# Side-chain swaps in a nanobody against a DUF7079 protein

An aspartate sat amid hydrophobic residues on the target, a DUF7079 domain-containing protein from Pseudomonadota, and hydrogen-bonded to the backbone of the starting nanobody's CDR3 loop. All structures were computed, and each reported effect reflects a model's rating of the interface rather than a measurement.

Target sequence: MGGQLDQRELWLALSYLFVDNEVDYVQIAAVAKSYSMVDVEDALFKMVAPVCIFNFFVSVPPIWFCFDREQLFSDIDSLIEKRAKQGPLGKCFTAVGERVLRFLGSDDWAELKAEIERANQKWG

Starting nanobody: QLQLVESGGGLVQAGGSMRLSCAASRNIENFIVGWHRQAPGKQRELVAKILIFSTTYADSVKGRFTISRDNTKNTVYLQMNSLKVEDTAVYYCAASLFFSNYLYWGQGTQVTVSS

The predicted pose of the binder on its target:
């Protein structure tokens, strides 16, 4: 692309992984397919999951994870600003936290990645 | 897609013990897995859940029930000791991915505690 893709639309699409109903991977992949796989993975684990994870307490009935568009973007902007001010120790804790999220969310990512790959398959 | 199959239910006398098993169709190491129960005329309630190394129990079963996991067998267990008549219910295994709150449910297994 001639310009940079809108990361906020990617963030919003990825936030739909964090819902209390069945995830619509096709709809998320329809947005995510426009970004490189590395950029999608990084956006998920570095930006979206950290702001969304506090709603992962499972109960009966399932808890709807509700982020409106503006709250999501505000939370991510705050996270970015906070990280820009981190010293070396803070950066280390952030990196460890990311690795933990990547391990715990590996199956969530595998489902989305498979669907992105399907959306990008060459039409035969 | 994830399929869960409970087993191990049945009839037991009060004070007895029973172990329920929840066999998954795939590896669920990173899943949030829980046991729920529904007694006649009551709403389904969470009994215990396990996430990696963290466990949570309903107050009514603390100290009597233990949830555990064997990832080599894709199986989650509920060890129920010191059973009471009020533990009588259909017990359901439920699981979700780590990010998603969508629950996959087993078919349920009946546990009946007689006095």
């Amino acid at each position: 692309m001639g310009g940079q893709l809108d990361q906020r639309e990617l963030w919003l699409a990825l936030s739909y992984l964090f819902v209390d109903n069945e995830v619509d991977y096709v709809q998320i992949a329809a947005v995510a397919k426009s970004y490189s796989m590395v950029d999608v993975e990084d956006a998920l684990f570095k930006m979206v999951a950290p702001v969304c994870i506090f709603n992962f307490f499972v109960s009966v009935p399932p808890i709807w994870f509700c982020f409106d568009r503006e709250q999501l973007f505000s939370d991510i902007d705050s996270l970015i600003e906070k990280r820009a001010k981190q010293g070396p120790l803070g950066k280390c804790f952030t990196a460890v936290g990311e690795r933990v999220l990547r391990f715990l969310g590996s199956d969530d990512w595998a489902e989305l990645k498979a669907e992105i790959e399907r959306a990008n398959q060459k039409w035969g | 897609q994830l399929q869960l199959v409970e087993s191990g239910g049945g009839l037991v006398q009060a004070g007895g013990s029973m172990r329920l098993s929840c066999a998954a169709s795939r590896n669920i190491e990173n899943f949030i897995v829980g046991w729920h129960r529904q007694a006649p005329g009551k709403q389904r309630e969470l009994v215990a859940k396990i996430l990696i190394f963290s466990t949570t129990y309903a107050d009514s079963v603390k100290g009597r029930f233990t949830i555990s996991r064997d990832n080599t067998k894709n199986t989650v267990y509920l060890q129920m000791n010191s059973l009471k008549v009020e533990d009588t219910a259909v017990y359901y295994c439920a699981a979700s991915l780590f990010f998603s709150n969508y629950l996959y449910w087993g078919q349920g297994t009946q546990v009946t505690v007689s006095s």

Numbering is sequential along each chain, with no antibody scheme. Every swap was in the nanobody, and each mutant was compared with the reference, the best design so far.

## Leu97 to Pro

Leu97 in CDR3 lay against target Asp107 and Asp108, the aspartate above. Proline decreased predicted affinity and left no reliable pose, perhaps because its ring constrained the loop.

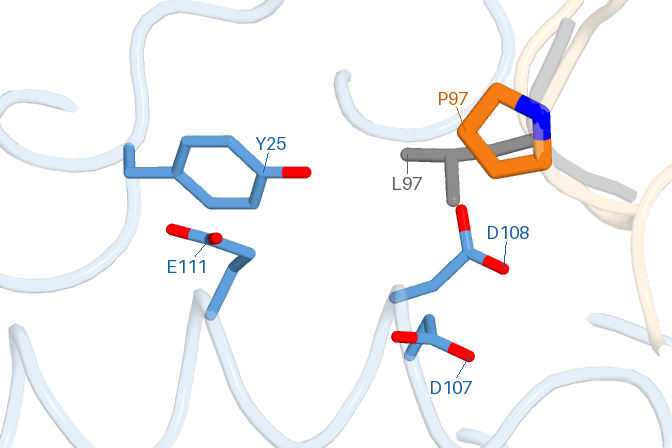
Leu97 to Pro near target Asp107 and Asp108, with the old side chain gray, the new one orange and target residues blue. In every panel, a dashed line is a polar contact in that particular model; only those that persist from model to model count as bonds in the text.

## Ser100 to Leu

Ser100 in CDR3 grazed target residues including Leu17, Val23 and Asp108. Predicted affinity fell with leucine. The binding mode became uncertain, possibly for lack of room.

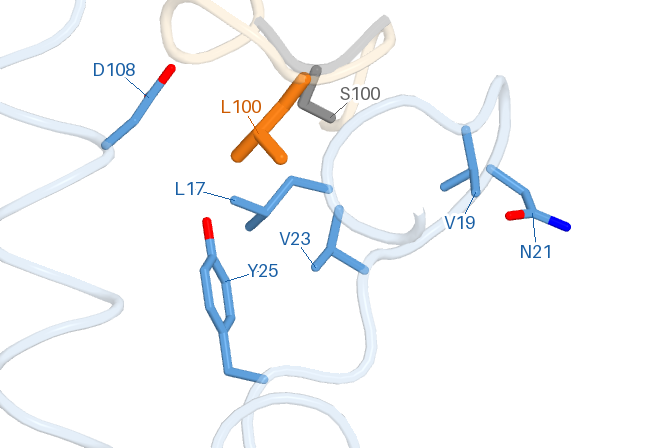
Ser100 to Leu near target Leu17, Val23 and Asp108.

## Ile52 to Tyr and Ser100 to Leu

This mutant paired the same leucine with tyrosine in CDR2, where Ile52 touched target Phe103 and Leu104. Predicted affinity decreased, and no dependable pose emerged. Leu100 was unfavorable alone, so tyrosine's effect remained unknown.

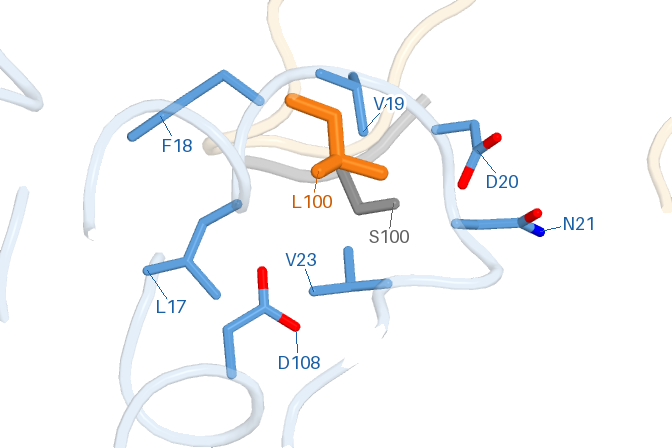
Ser100 to Leu in the double mutant, near target Leu17, Val19 and Asp108.

## Phe98 to Ile

Phe98 in CDR3 contacted target Ile53, Phe56 and Leu104, while its backbone bonded to Asp108. Isoleucine lowered predicted affinity. Placement was uncertain, but a shorter, branched side chain may have covered this hydrophobic patch poorly.

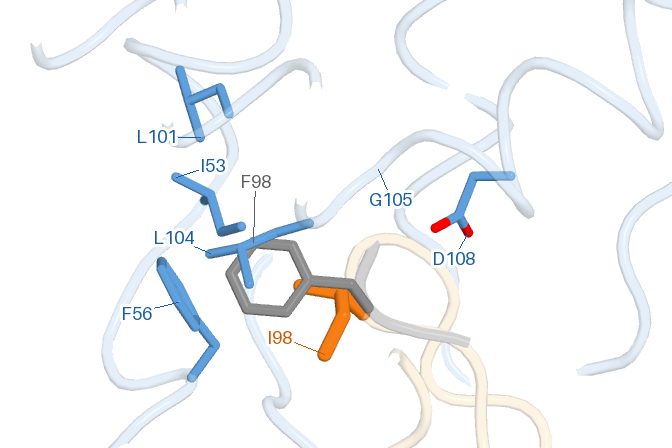
Phe98 to Ile near target Ile53, Phe56 and Leu104.

## Phe99 to Pro

Phe99 nestled among target Phe18, Leu44, Phe45, Ala49 and Gly105, its backbone also bonding to Asp108. With proline, predicted affinity decreased and the pose was unresolved. Proline lacks both the aromatic ring and the backbone NH, and either loss could have mattered.

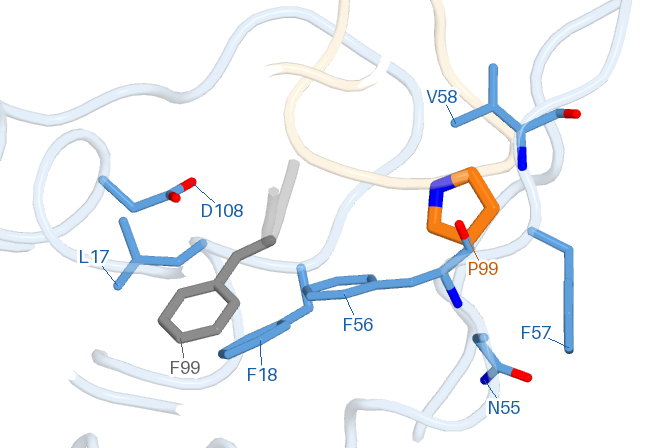
Phe99 to Pro, overlaid on the reference pose, near target Phe18, Phe56 and Asp108.

## Ile32 to Thr and Leu97 to Trp

Ile32 in CDR1 brushed target Phe56, and Leu97 met Asp107 and Asp108. Together the swaps reduced predicted affinity. No trustworthy contacts were available to explain this, and neither swap was tested alone.

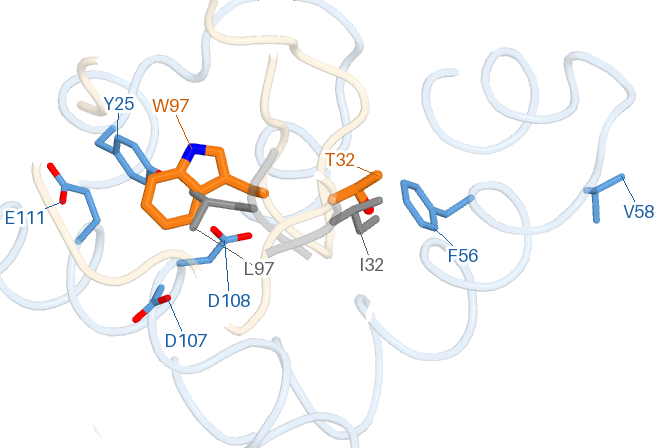
Ile32 to Thr and Leu97 to Trp near target Phe56, Asp107 and Asp108.

## Leu103 to Ile

The nanobody's Leu103, in CDR3, had no steady target contact. Predicted affinity declined with isoleucine, and the pose became unreliable. The contacts did not explain why.

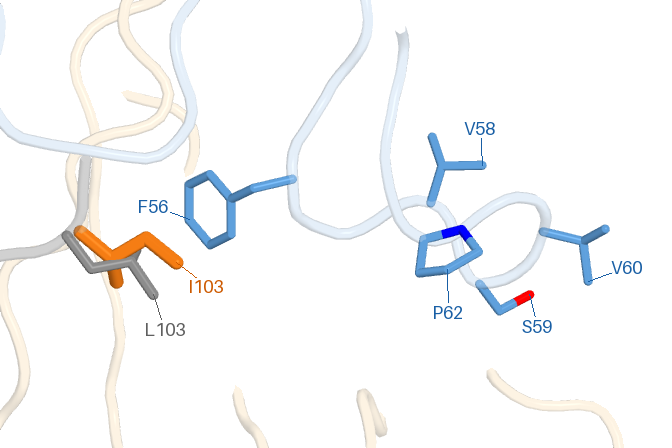
Leu103 to Ile near target Phe56, Val58 and Pro62.

## Tyr102 to Arg

Tyr102 in CDR3 rested on target Asn21 and Glu22. Arginine left predicted affinity essentially unchanged, so the starting design remained the reference. A new salt bridge to Glu22 may have merely offset the lost packing against Asn21.

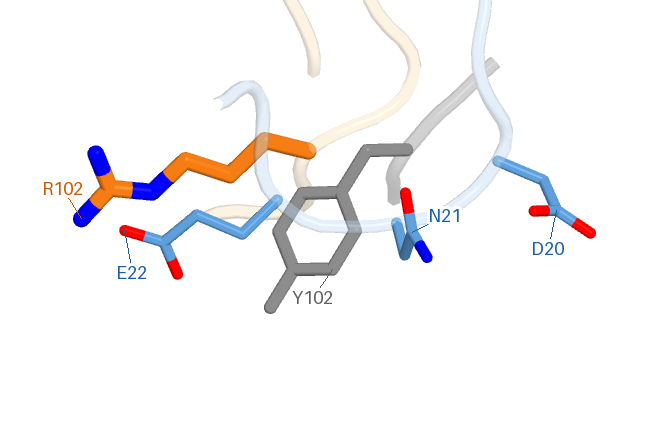
Tyr102 to Arg near target Asp20, Asn21 and Glu22.

## Thr56 to Glu and Asn101 to Gln

Thr56 in CDR2 had no stable partner, while Asn101 in CDR3 touched target Asp20 and bonded to the backbones of Val19 and Ile63. Predicted affinity increased, and this mutant became the reference.

Gln101 kept the backbone bond to Val19 and traded the other contacts for packing against target Trp64, plausibly through its longer reach. Glu56 only skimmed target Val60 and Pro61, and the nanobody's Ile52 lost contact with Leu104. This mutant alone could not apportion the gain.

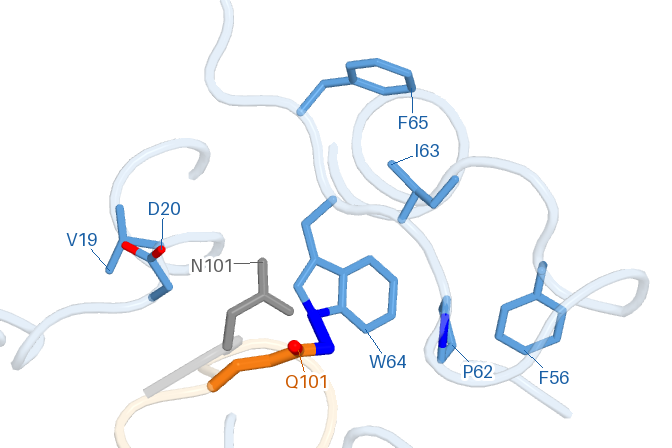
Asn101 to Gln near target Val19, Ile63 and Trp64.

## Asn30 to Ile

Asn30 in CDR1 lay against target Phe103 and Leu104, hydrogen-bonding to Ser106 and the Phe103 backbone. Predicted affinity dropped sharply with isoleucine. The complex was poorly defined, probably because a nonpolar side chain cannot make those bonds.

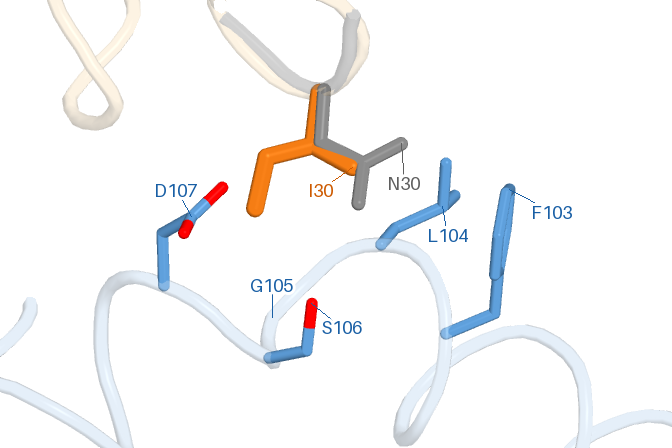
Asn30 to Ile, overlaid on the reference pose, near target Phe103 and Ser106.

## Leu97 to Pro and Gln101 to Asn

Leu97 still touched target Asp107 and Asp108, and Gln101 engaged Val19 and Trp64. A large decrease in predicted affinity followed the paired swaps. With no settled pose, loop strain and shorter reach both remained possible causes.

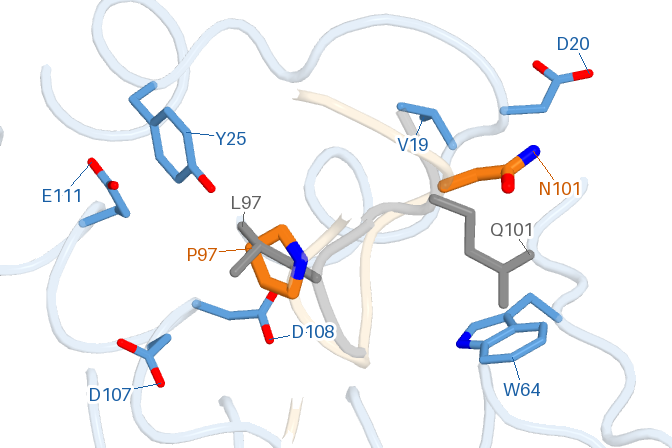
Leu97 to Pro and Gln101 to Asn near target Val19, Trp64 and Asp108.

## Arg26 to Tyr and Phe99 to Met

Arg26 in CDR1 formed a salt bridge with target Asp107, and Phe99 occupied the pocket around Phe18 and Phe45. Predicted affinity fell steeply, and the nanobody could not be placed reliably. Losing the charge, the pocket's aromatic ring or both may have been responsible.

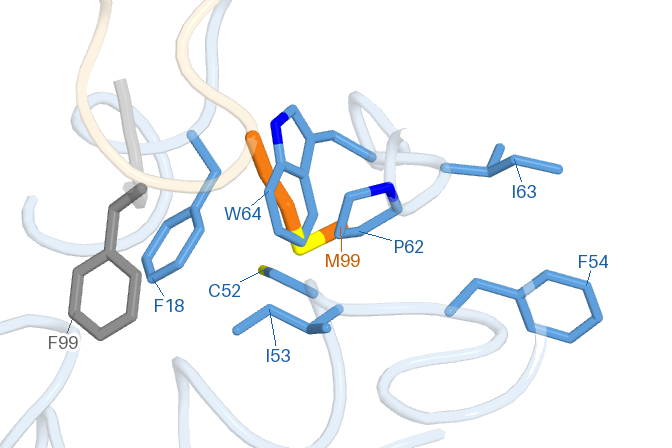
Phe99 to Met, overlaid on the reference pose, near target Phe18, Ile53 and Trp64.

## Gln101 to Asn

Gln101, the partner of target Val19 and Trp64, reverted to asparagine while Glu56 stayed. Predicted affinity decreased greatly, leaving no clear pose. This suggested that the earlier gain depended on glutamine's extra methylene and that Glu56 alone was insufficient.

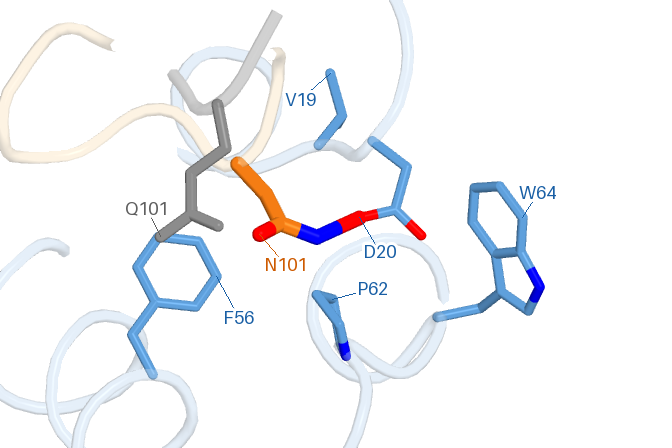
Gln101 to Asn near target Val19 and Trp64.

## Gln101 to Tyr

Tyrosine replaced the same glutamine beside target Val19 and Trp64. The loss in predicted affinity was large and the pose doubtful. Added size was apparently not enough, and a rigid ring may have fitted worse than a flexible amide.

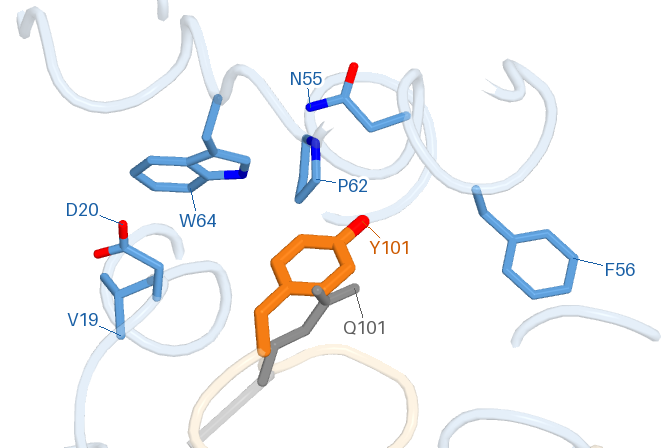
Gln101 to Tyr near target Val19, Phe56 and Trp64.

## Lys49 to Asn and Ser100 to Arg

Lys49 in CDR2 leaned on target Pro61, and the Ser100 backbone bonded to Asp108. This mutant had far lower predicted affinity and no dependable pose. Crowding at position 100 would agree with the leucine result, although the Lys49 swap could also have contributed.

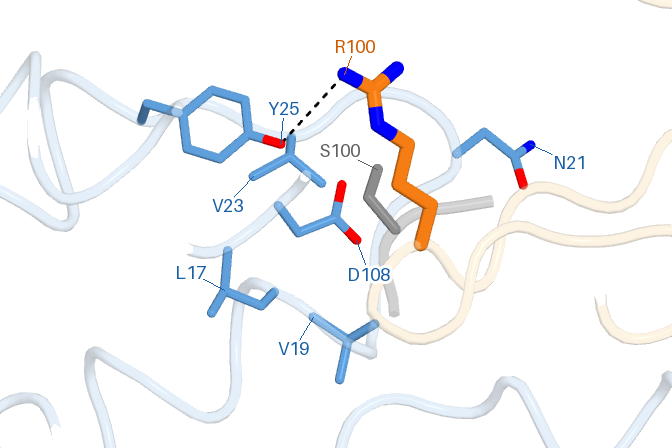
Ser100 to Arg near target Leu17, Val23 and Asp108.

## Ile52 to Leu

In the reference, Ile52 touched target Phe103. Leucine raised predicted affinity and was carried forward.

Leu52 met target Leu104 instead. Elsewhere, the nanobody's Glu56 gained a hydrogen bond to the target's Val60 backbone, and Ser100 gained bonds to Asp108 and the Leu17 backbone. The nanobody's Asn30 and Gln101 lost their bonds to the Phe103 and Val19 backbones, respectively. Moving the side chain's branch point may have let the whole interface resettle.

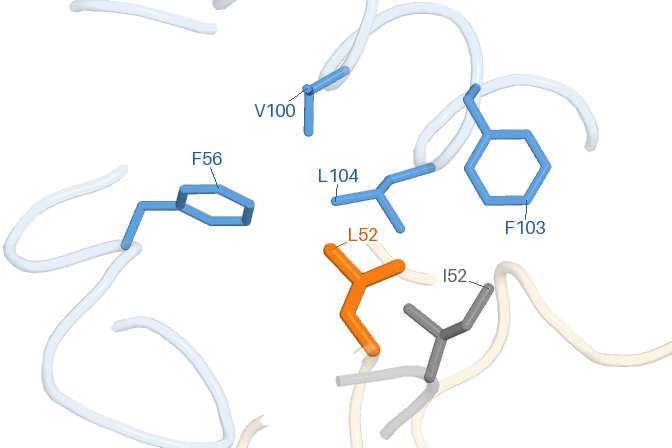
Ile52 to Leu near target Phe103 and Leu104.

## Phe98 to Trp

Phe98 now sat among target Ile53, Phe56, Pro62 and Leu104. Tryptophan sharply decreased predicted affinity. It kept the backbone bond to Asp108 but lost Ile53, while the nanobody's Ile32 and Gln101 parted from target Pro61, and Leu97 from Asp107. The larger ring probably displaced its neighbors.

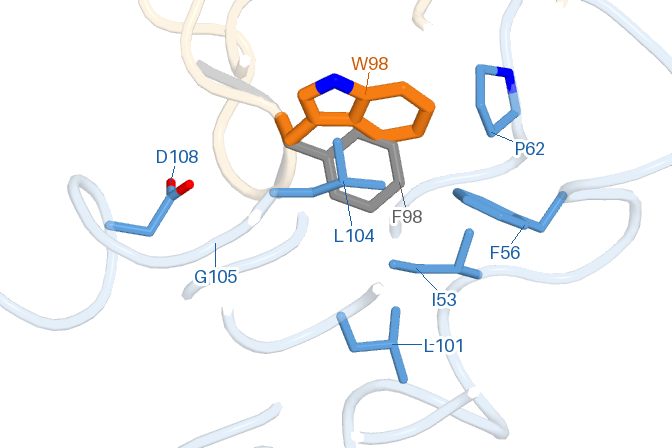
Phe98 to Trp near target Ile53, Phe56, Pro62 and Leu104.

## Tyr102 to Lys

Tyr102 at this stage touched target Asn21. Predicted affinity increased with lysine, which was kept.

Lys102 formed a salt bridge with target Glu111, and the nanobody's Tyr104 gained a hydrogen bond to the same residue, although Ser100 lost its bond to target Leu17. Arginine had paired with Glu22 without benefit in an earlier background, so the choice of partner may have mattered more than charge alone.

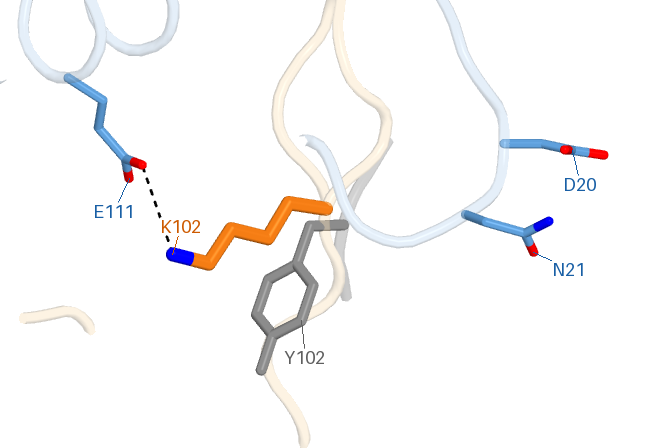
Tyr102 to Lys near target Asn21 and Glu111.

## Glu56, Gln101, Leu52 and Lys102 together

The best design carried Thr56 to Glu, Asn101 to Gln, Ile52 to Leu and Tyr102 to Lys. Its interface was confidently modelled, and its predicted affinity was far above that of the start.

Final nanobody: QLQLVESGGGLVQAGGSMRLSCAASRNIENFIVGWHRQAPGKQRELVAKILLFSTEYADSVKGRFTISRDNTKNTVYLQMNSLKVEDTAVYYCAASLFFSQKLYWGQGTQVTVSS

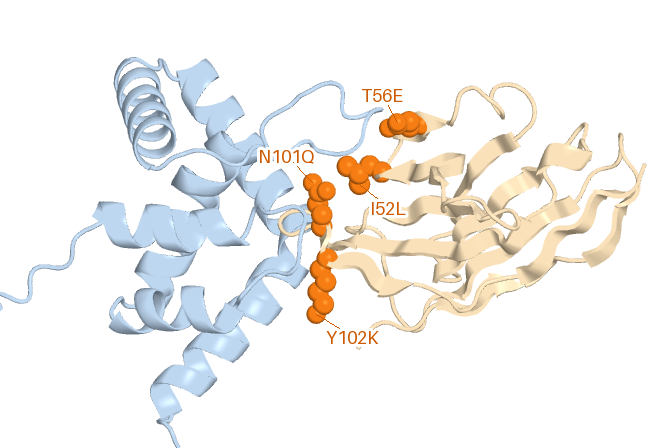
The final complex, with the target pale blue, the nanobody pale orange and side chains that differ from the start as orange spheres.

## What the predictions favored

The predictions favored a CDR3 with phenylalanines at 98 and 99 filling the target's hydrophobic site, a small serine at 100, and a backbone bonded to target Asp108. Leucines suited position 97, against the target aspartates, and position 52, against target Leu104. Around this core, the nanobody's Arg26 and Lys102 paired with target Asp107 and Glu111, and Asn30 supplied hydrogen bonds. With Glu56 present, glutamine was preferred at 101, although it kept no steady contact in the final model.

The predictions argued against proline at 97 or 99, bulk at 100, isoleucine or tryptophan at 98, asparagine or tyrosine at 101, and isoleucine at 30 or 103.